The target is 6-carboxy-5,6,7,8-tetrahydropterin synthase.

Target sequence: MAEVIIKRKLSFSASHRLHSKHLSDAENLNIYGKCNNFHGHGHNYYATIALKGGVDQKTGMVYNLSDVKKVMEEVITGQLDHKNLDLDVDYFKDNPSTAENIAIVIWDLIKETPIGKYLYSVELIETDNNSVVYMGE

Starting nanobody, numbered sequentially along its chain: QLQLVESGGGLVQAGGSMRLSCAASGSNSAFLMGWHRQAPGKQRELVAAISGEVPFYDDSVKGRFTISRDNTKNTVYLQMNSLKVEDTAVYYCARKDLSEPGKTYWGQGTQVTVSS

Predicted starting complex, target first:
């Protein structure tokens, strides 16, 4: 039985401010720099979901990519796209909306859908030069 | 205070139908609600989930089971048709909110037994 990793990528736009309730204003400015600007800023994020599994003998697929698309659009785009992460997403009211934490949230959302049992990794690209990968550890 | 109460389980012959209900207390703004099942000696597995009005199904039940919700009663339903002996399990209602990544709220479970 061949094990294969399949991937699907999507994009979403969101605004946020990097700010921690556990840090002073001076510490926030020092650590987050321009990302701490009070009025926030935005990114075009790219999220890639990797699913690992055996190739089904009848279909030749690990999972139907059209169904993966539907899940991702509902649970990633539906929850994050065109949102202010800090104001519109409950987790980020108490946690900084770092790329790391966004990837963890995406993992958690996908994990509770039918594709979750195949979930291998979430990659989130925040800028051309910055990305994170979360593997559920 | 979130509570999930399942009902509707029982004994049914193969080929038959059954409807499970899950009444939720508290906020009706849950990100994801769904049904899992656990057969004897097996791990709990996702059967169906619903986000807003959009349903998702495990391949093993697709075309036979329908998940839906009634916003006026704060209730999620699982309509199970064309039941098979292998559908025998304890069925659990589950709820996931974005505010608590990694936390799933579970009901007590309801037994579904499909006889041949």
């Amino acid at each position: 039985m061949a094990e294969v990793i399949i991937k699907r990528k999507l994009s979403f736009s969101a605004s946020h401010r990097l700010h921690s309730k556990h840090l002073s204003d001076a510490e926030n400015l020092n650590i987050y720099g321009k990302c701490n600007n009070f009025h926030g800023h935005g990114h075009n994020y790219y999220a890639t979901i990797a699913l690992k599994g055996g190739v089904d003998q009848k279909t030749g697929m690990v999972y139907n990519l059209s169904d993966v698309k539907k899940v991702m659009e509902e649970v990633i785009t539906g929850q994050l796209d065109h949102k202010n992460l800090d104001l519109d997403v409950d987790y980020f009211k108490d946690n900084p909306s770092t790329a790391e934490n966004i990837a963890i949230v995406i993992w958690d959302l996908i994990k509770e859908t039918p594709i979750g049992k195949y979930l291998y990794s979430v990659e989130l690209i925040e800028t051309d030069n910055n990305s994170v990968v979360y593997m559920g550890e | 205070q979130l509570q999930l109460v399942e009902s509707g389980g029982g004994l049914v012959q193969a080929g038959g139908s059954m409807r499970l209900s899950c009444a939720a207390s508290g906020s009706n703004s849950a990100f994801l609600m769904g049904w899992h099942r656990q057969a004897p000696g097996k791990q709990r597995e996702l059967v169906a989930a619903i986000s807003g009005e959009v349903p998702f199904y495990d391949d093993s039940v697709k075309g036979r089971f329908t998940i839906s919700r009634d916003n006026t009663k704060n209730t999620v339903y699982l309509q199970m048709n064309s039941l098979k002996v292998e559908d025998t399990a304890v069925y659990y209602c589950a709820r996931k909110d974005l505010s608590e990544p990694g936390k799933t709220y579970w009901g007590q479970g309801t037994q579904v037994t499909v006889s041949s």

All structures and binding effects described here are computed predictions, not laboratory measurements.

Following the edit of valine 54 to tyrosine in CDR2, the binder is predicted to bind more weakly than the starting design. Val54 rests against the target's Glu74, whereas the tyrosine variant cannot be placed reliably on the target. The ring may be too bulky here, though there are no dependable new contacts to confirm it.

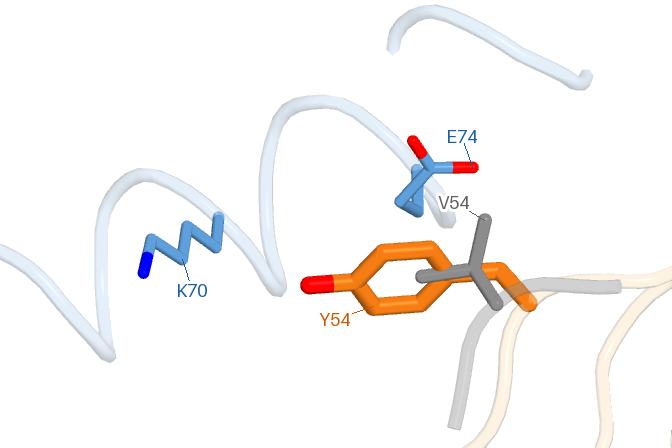
Valine 54 to tyrosine, with the old side chain in gray, the new one in orange and target residues Lys70 and Glu74 in blue. These views use one predicted model apiece and draw its polar contacts as dashes; some don't hold up in repeat predictions, and the text doesn't count them.

For the leucine 98 to phenylalanine variant, in CDR3, we'd expect binding to be weaker than that of the running best, still the starting design. Leu98 lies against the target's Gln79 and Leu109. Phenylalanine is also hydrophobic, yet it yields no trustworthy complex, which suggests that size or shape matters at this position.

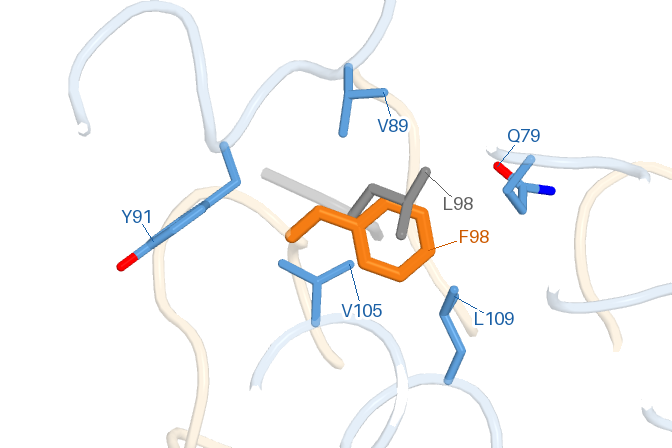
Leucine 98 to phenylalanine among target residues Gln79, Val89, Tyr91, Val105 and Leu109.

Introducing the CDR1 edit leucine 32 to tryptophan lowers the binder's predicted affinity. Leu32 sits against the target's Glu112, and with tryptophan the binding arrangement becomes uncertain. One plausible reading is that the large indole does not fit the space that leucine occupies.

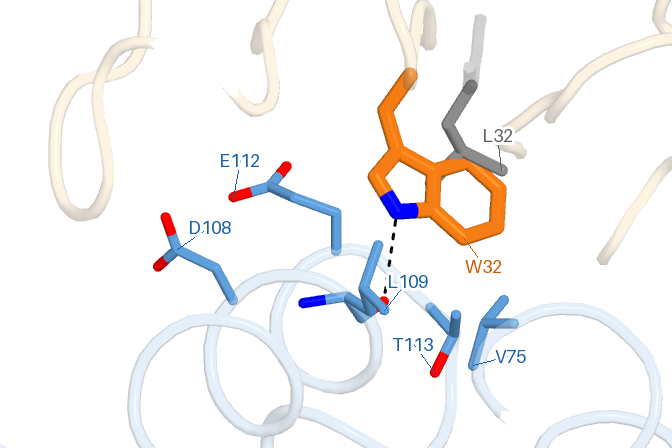
Leucine 32 to tryptophan, with target residues including Asp108, Leu109 and Glu112.

Following the edit of leucine 98 to tyrosine, modelled binding is weaker than the running best's. The variant's position is too uncertain to say what replaces leucine's contacts with Gln79 and Leu109 of the target. Adding a hydroxyl does not appear to make an aromatic ring suit this part of CDR3.

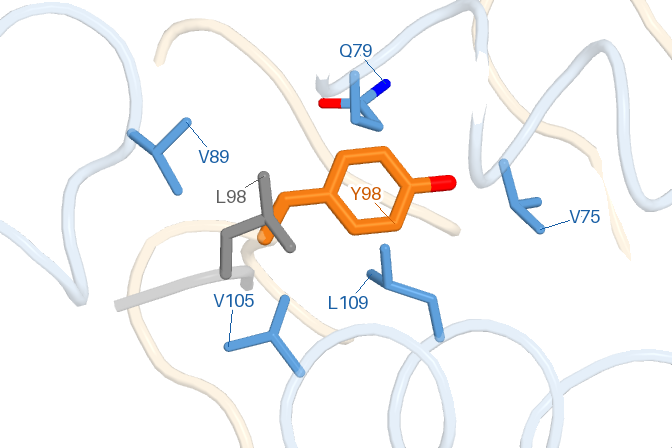
Leucine 98 to tyrosine, laid onto the earlier design's pose near target residues Gln79, Val105 and Leu109.

For the serine 99 to histidine variant, also in CDR3, we'd expect weaker binding than the running best's. Ser99 only grazes the target's Asp90 and Tyr91, and the histidine design has no reliable placement, so the contacts leave the loss unexplained. The starting design remains the running best.

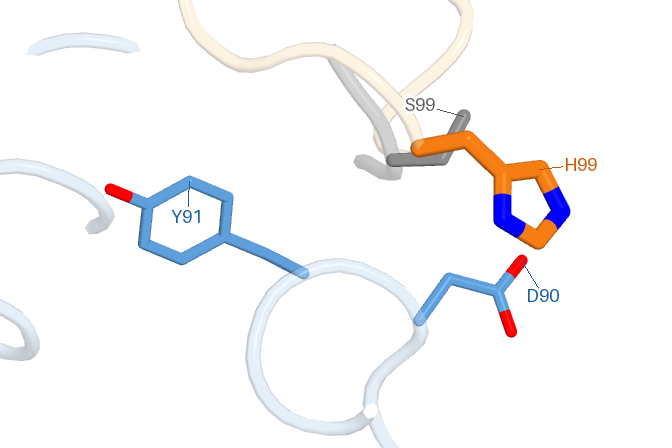
Serine 99 to histidine, superimposed on the earlier design's pose beside target residues Asp90 and Tyr91.

Introducing glycine 52 to arginine into CDR2 raises predicted affinity by a large margin. Gly52 lies at the fringe of the target's Glu74, and Arg52 makes no consistent contact with the target, so the contacts do not account for the gain. Replacing glycine might stiffen the loop, or a positive charge might suit the acidic Glu74 from a distance, but both are conjecture. Arg52 is carried forward.

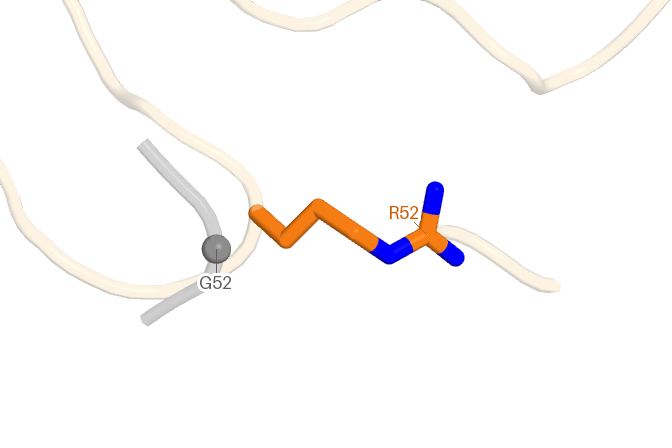
Glycine 52 to arginine, with no target residue near enough to be drawn.

Following the CDR2 edit phenylalanine 56 to leucine, the binder is expected to bind more weakly than the new running best. Phe56 spans the target's helical residues Lys70, Val71 and Glu74 and the loop residue Pro114. Leu56 meets only Thr113 and Pro114, and the binder's Asp59 now sits near the like-charged Asp67 of the target. A shorter, branched side chain may cover this surface less well than a flat ring.

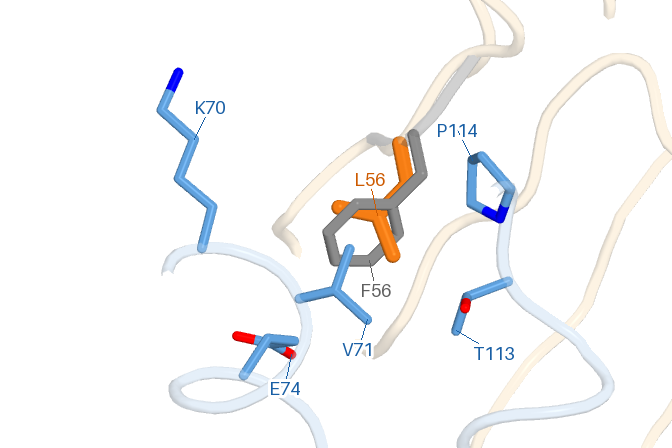
Phenylalanine 56 to leucine with target residues Lys70, Val71, Glu74, Thr113 and Pro114.

For the phenylalanine 56 to tyrosine variant, we'd expect binding to be far weaker than the running best's. Where phenylalanine settles between the target's helix and Pro114, tyrosine gives no dependable arrangement. The only addition is a hydroxyl, so the likely inference is that the site lacks either room or a hydrogen-bonding partner at the ring's tip.

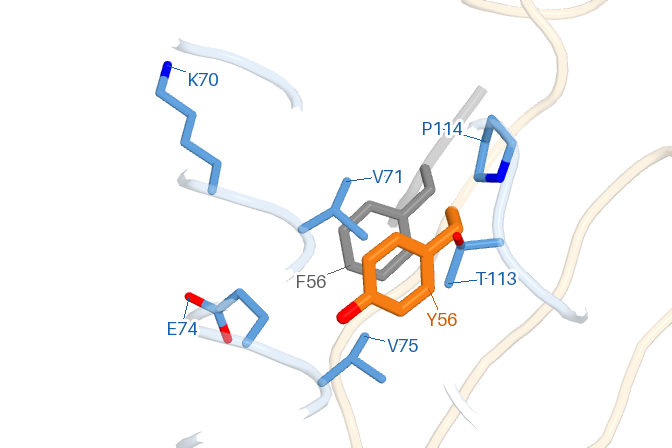
Phenylalanine 56 to tyrosine amid target residues including Val71, Glu74, Val75 and Pro114.

Introducing phenylalanine 56 to methionine leaves computed affinity about where it was. Met56 keeps the target's Val71 and Pro114, adds Thr113 and gives up Lys70 and Glu74, while the binder's Leu32 loses its contact with target Glu112. A flexible, unbranched hydrophobic chain seems able to stand in for the ring. With no clear gain, the running best keeps Phe56.

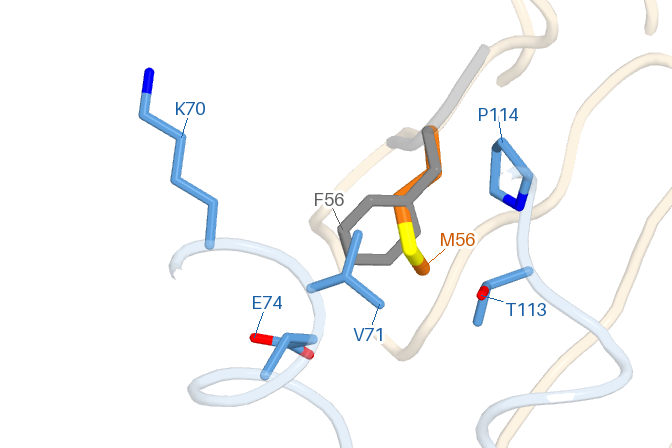
Phenylalanine 56 to methionine with target residues Lys70, Val71, Glu74, Thr113 and Pro114.

Following the edit of aspartate 58 to tyrosine in CDR2, predicted binding weakens. Asp58 forms a salt bridge with the target's Lys117, and Tyr58 replaces it with a hydrogen bond to the same residue. A neutral hydroxyl is probably a poorer partner for this lysine than a negatively charged carboxylate.

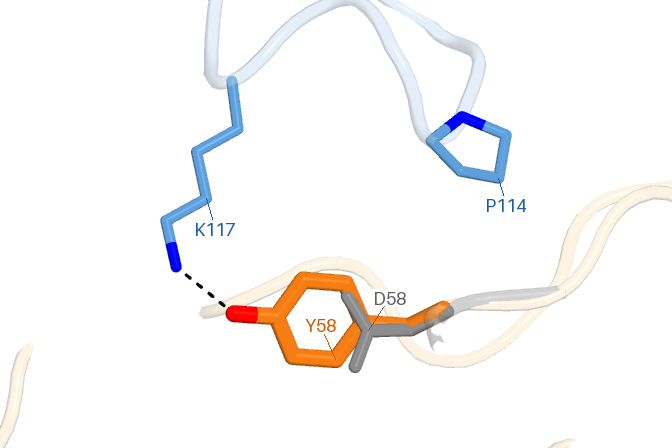
Aspartate 58 to tyrosine beside target residues Pro114 and Lys117.

For the tyrosine 57 to valine variant, in CDR2, we'd expect stronger binding than the running best's. Tyr57 brushes the target's Tyr63 and Pro114, and Val57 brushes only Pro114, so no new contact explains the improvement. The effect may be indirect, through the positioning of the binder's neighbouring Phe56 and Asp58. Val57 joins Arg52 in the running best.

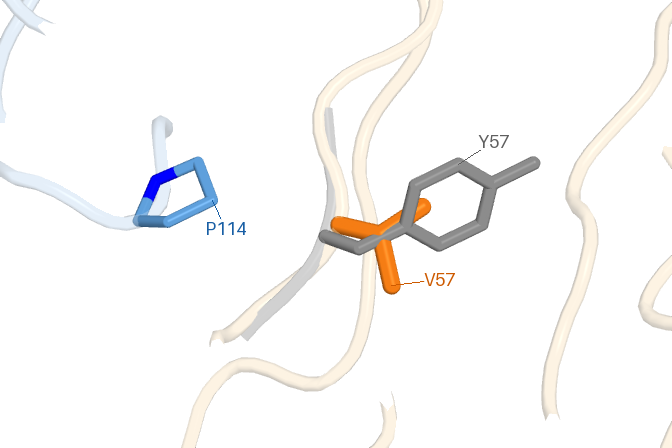
Tyrosine 57 to valine near target residue Pro114.

Introducing proline 101 to valine into CDR3 raises the binder's modelled affinity. Pro101 contacts the target's Tyr91 and Asp108; Val101 keeps these and also reaches Ile104 and Val105, a nonpolar patch that plausibly suits its methyl groups. The binder's Leu98 gains a backbone-to-backbone hydrogen bond with target Tyr91, perhaps because the loop can adjust without proline, and the binder's Lys96 shifts its packing from target Asp108 to Leu109. Val101 is carried forward.

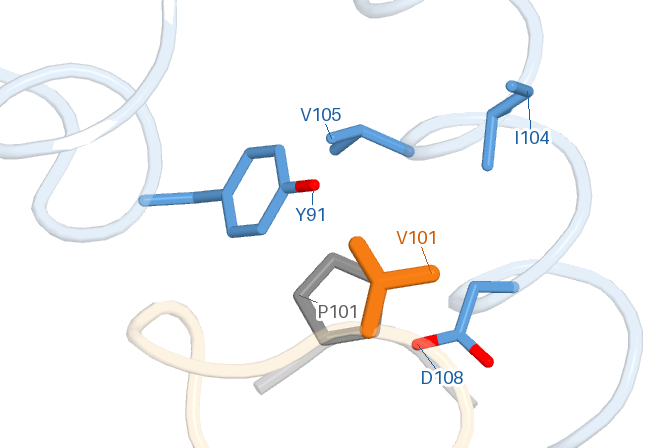
Proline 101 to valine with target residues Tyr91, Ile104, Val105 and Asp108.

Following the edit of leucine 98 to tyrosine on this updated running best, the binder is predicted to bind more weakly. Tyr98 lies against the target's Gln79 and Leu109 and hydrogen bonds to Gln79. However, the backbone bond to target Tyr91 disappears, and the binder's Lys96 comes away from Leu109. As with the earlier aromatic edits here, the ring may be too large for CDR3 to seat well.

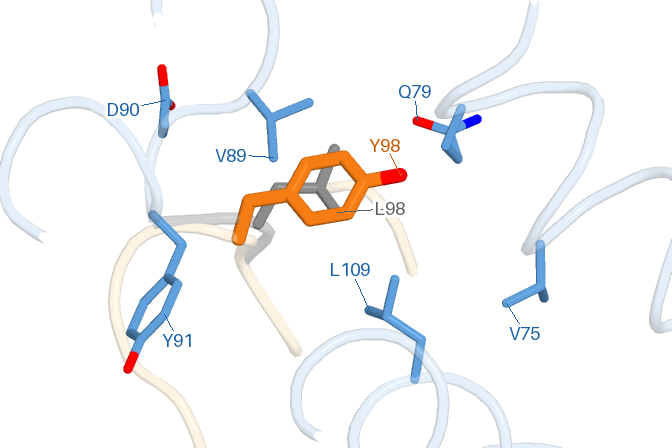
Leucine 98 to tyrosine among target residues including Gln79, Tyr91 and Leu109.

For the valine 54 to tyrosine variant of the same running best, we'd expect weaker binding. Tyr54 retains the target's Glu74 and adds Lys70. Elsewhere, binder Leu98 gains target Gln79, binder Asp59 moves clear of target Asp67, and binder Leu46 loses target Glu112. Much of this looks favorable, so the contacts do not readily explain the result, but valine is preferred in both backgrounds.

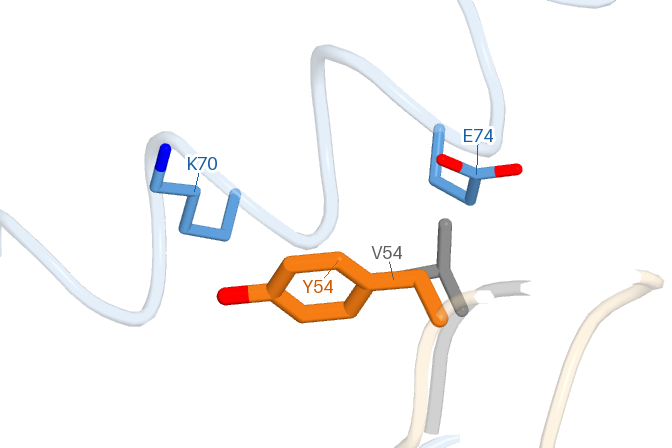
Valine 54 to tyrosine beside target residues Lys70 and Glu74.

Introducing phenylalanine 56 to leucine, now alongside Val57 and Val101, lowers predicted affinity. Leu56 keeps the target's Val71 and Pro114, adds Lys70 and Thr113 and loses Glu74, while binder Leu98 picks up target Gln79. Methionine also gives up Glu74 without a clear penalty, so leucine's branched shape is a likelier cause than that missing contact.

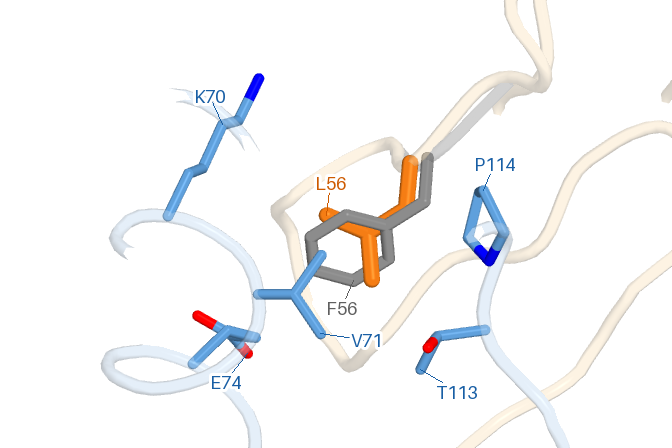
Phenylalanine 56 to leucine amid target residues Lys70, Val71, Glu74, Thr113 and Pro114.

Following the edit of aspartate 58 to tryptophan, the binder is expected to bind far more weakly. The salt bridge to the target's Lys117 is gone, and Trp58 lies on Glu112, Thr113 and Pro114 instead. The binder's framework residue Leu46 loses Thr113 and Pro114, which suggests that the indole displaces existing packing as well as removing a charge pair. Separating binder Asp59 from target Asp67 evidently does not compensate.

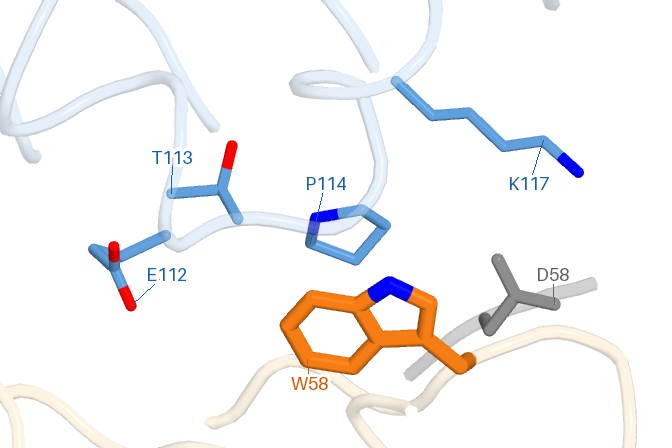
Aspartate 58 to tryptophan with target residues Glu112, Thr113, Pro114 and Lys117.

For the valine 57 to methionine variant, we'd expect binding on par with the running best's. Both side chains only skim the target's Pro114, consistent with a position that contributes little direct packing. Val57 stays.

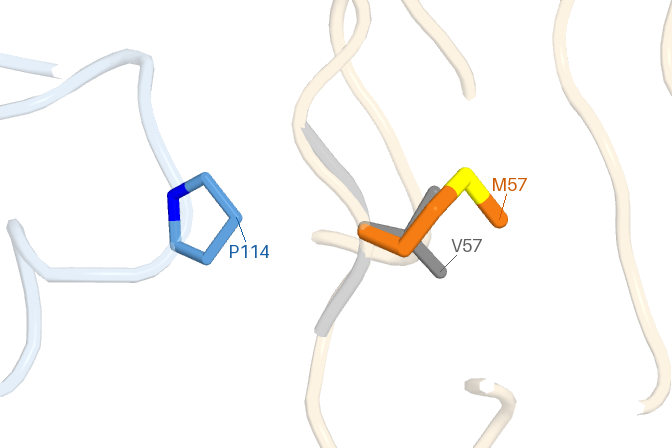
Valine 57 to methionine near target residue Pro114.

Introducing valine 101 to arginine sharply lowers computed affinity. Arg101 still meets the target's Tyr91 and Ile104 but loses Val105 and Asp108, and the salt bridge from binder Lys96 to Asp108 breaks. Further away, binder Phe31 gains target Glu74, binder Leu46 loses target Glu112, and binder Asp59 leaves target Asp67. A long, charged side chain probably fits the nonpolar patch poorly and unsettles CDR3, despite the acid nearby.

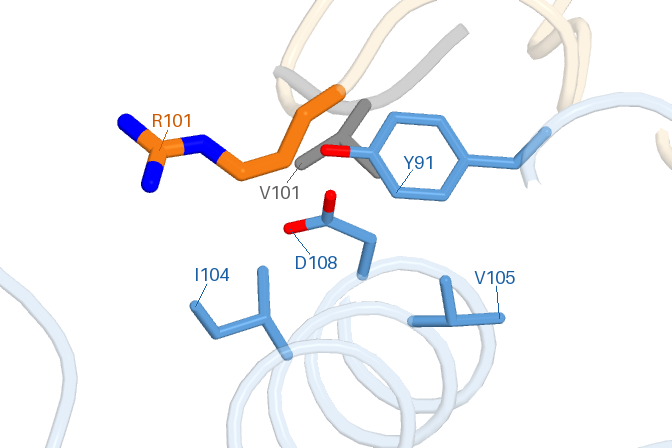
Valine 101 to arginine with target residues Tyr91, Ile104, Val105 and Asp108.

The best design overall combines glycine 52 to arginine, tyrosine 57 to valine and proline 101 to valine. Its interface is modelled with confidence, and it is predicted to bind far more strongly than the starting design.

Final sequence: QLQLVESGGGLVQAGGSMRLSCAASGSNSAFLMGWHRQAPGKQRELVAAISREVPFVDDSVKGRFTISRDNTKNTVYLQMNSLKVEDTAVYYCARKDLSEVGKTYWGQGTQVTVSS

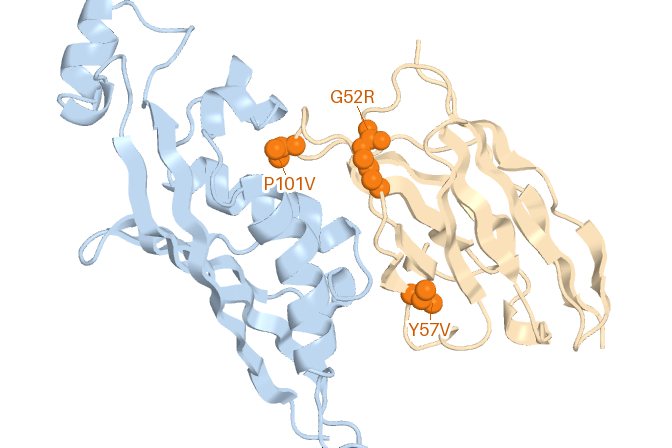
The whole final complex, with the target in pale blue, the binder in pale orange and the side chains that differ from the start as orange spheres.

Against this target, the predictions favor closely fitting hydrophobic side chains flanked by charge pairs. Binder position 101 suits a compact nonpolar residue such as valine, facing the target's Tyr91, Ile104 and Val105. Position 98 suits leucine, with its side chain on target Leu109 and its backbone bonded to Tyr91. Position 56 suits phenylalanine, or about equally methionine, across target Val71 and Pro114. The predictions also favor keeping the salt bridges from binder Asp58 to target Lys117 and, on less direct evidence, from binder Lys96 to target Asp108. Arginine at 52 and valine or methionine at 57 are favored despite little direct contact.

Other contacts help carry the modelled interface but are untested by edits. The binder's Phe31 and Leu46 supply packing, its Lys62 pairs with target Asp67, and its Ser51, Gly102 backbone and Thr104 hydrogen bond to target Glu74, Asp108 and Glu112 respectively.

The predictions argue against large aromatics in place of the binder's Leu32, Val54, Asp58 or Leu98, against histidine at 99, and against leucine at 56. The steepest predicted losses come from tyrosine at 56, tryptophan at 58 and arginine at 101.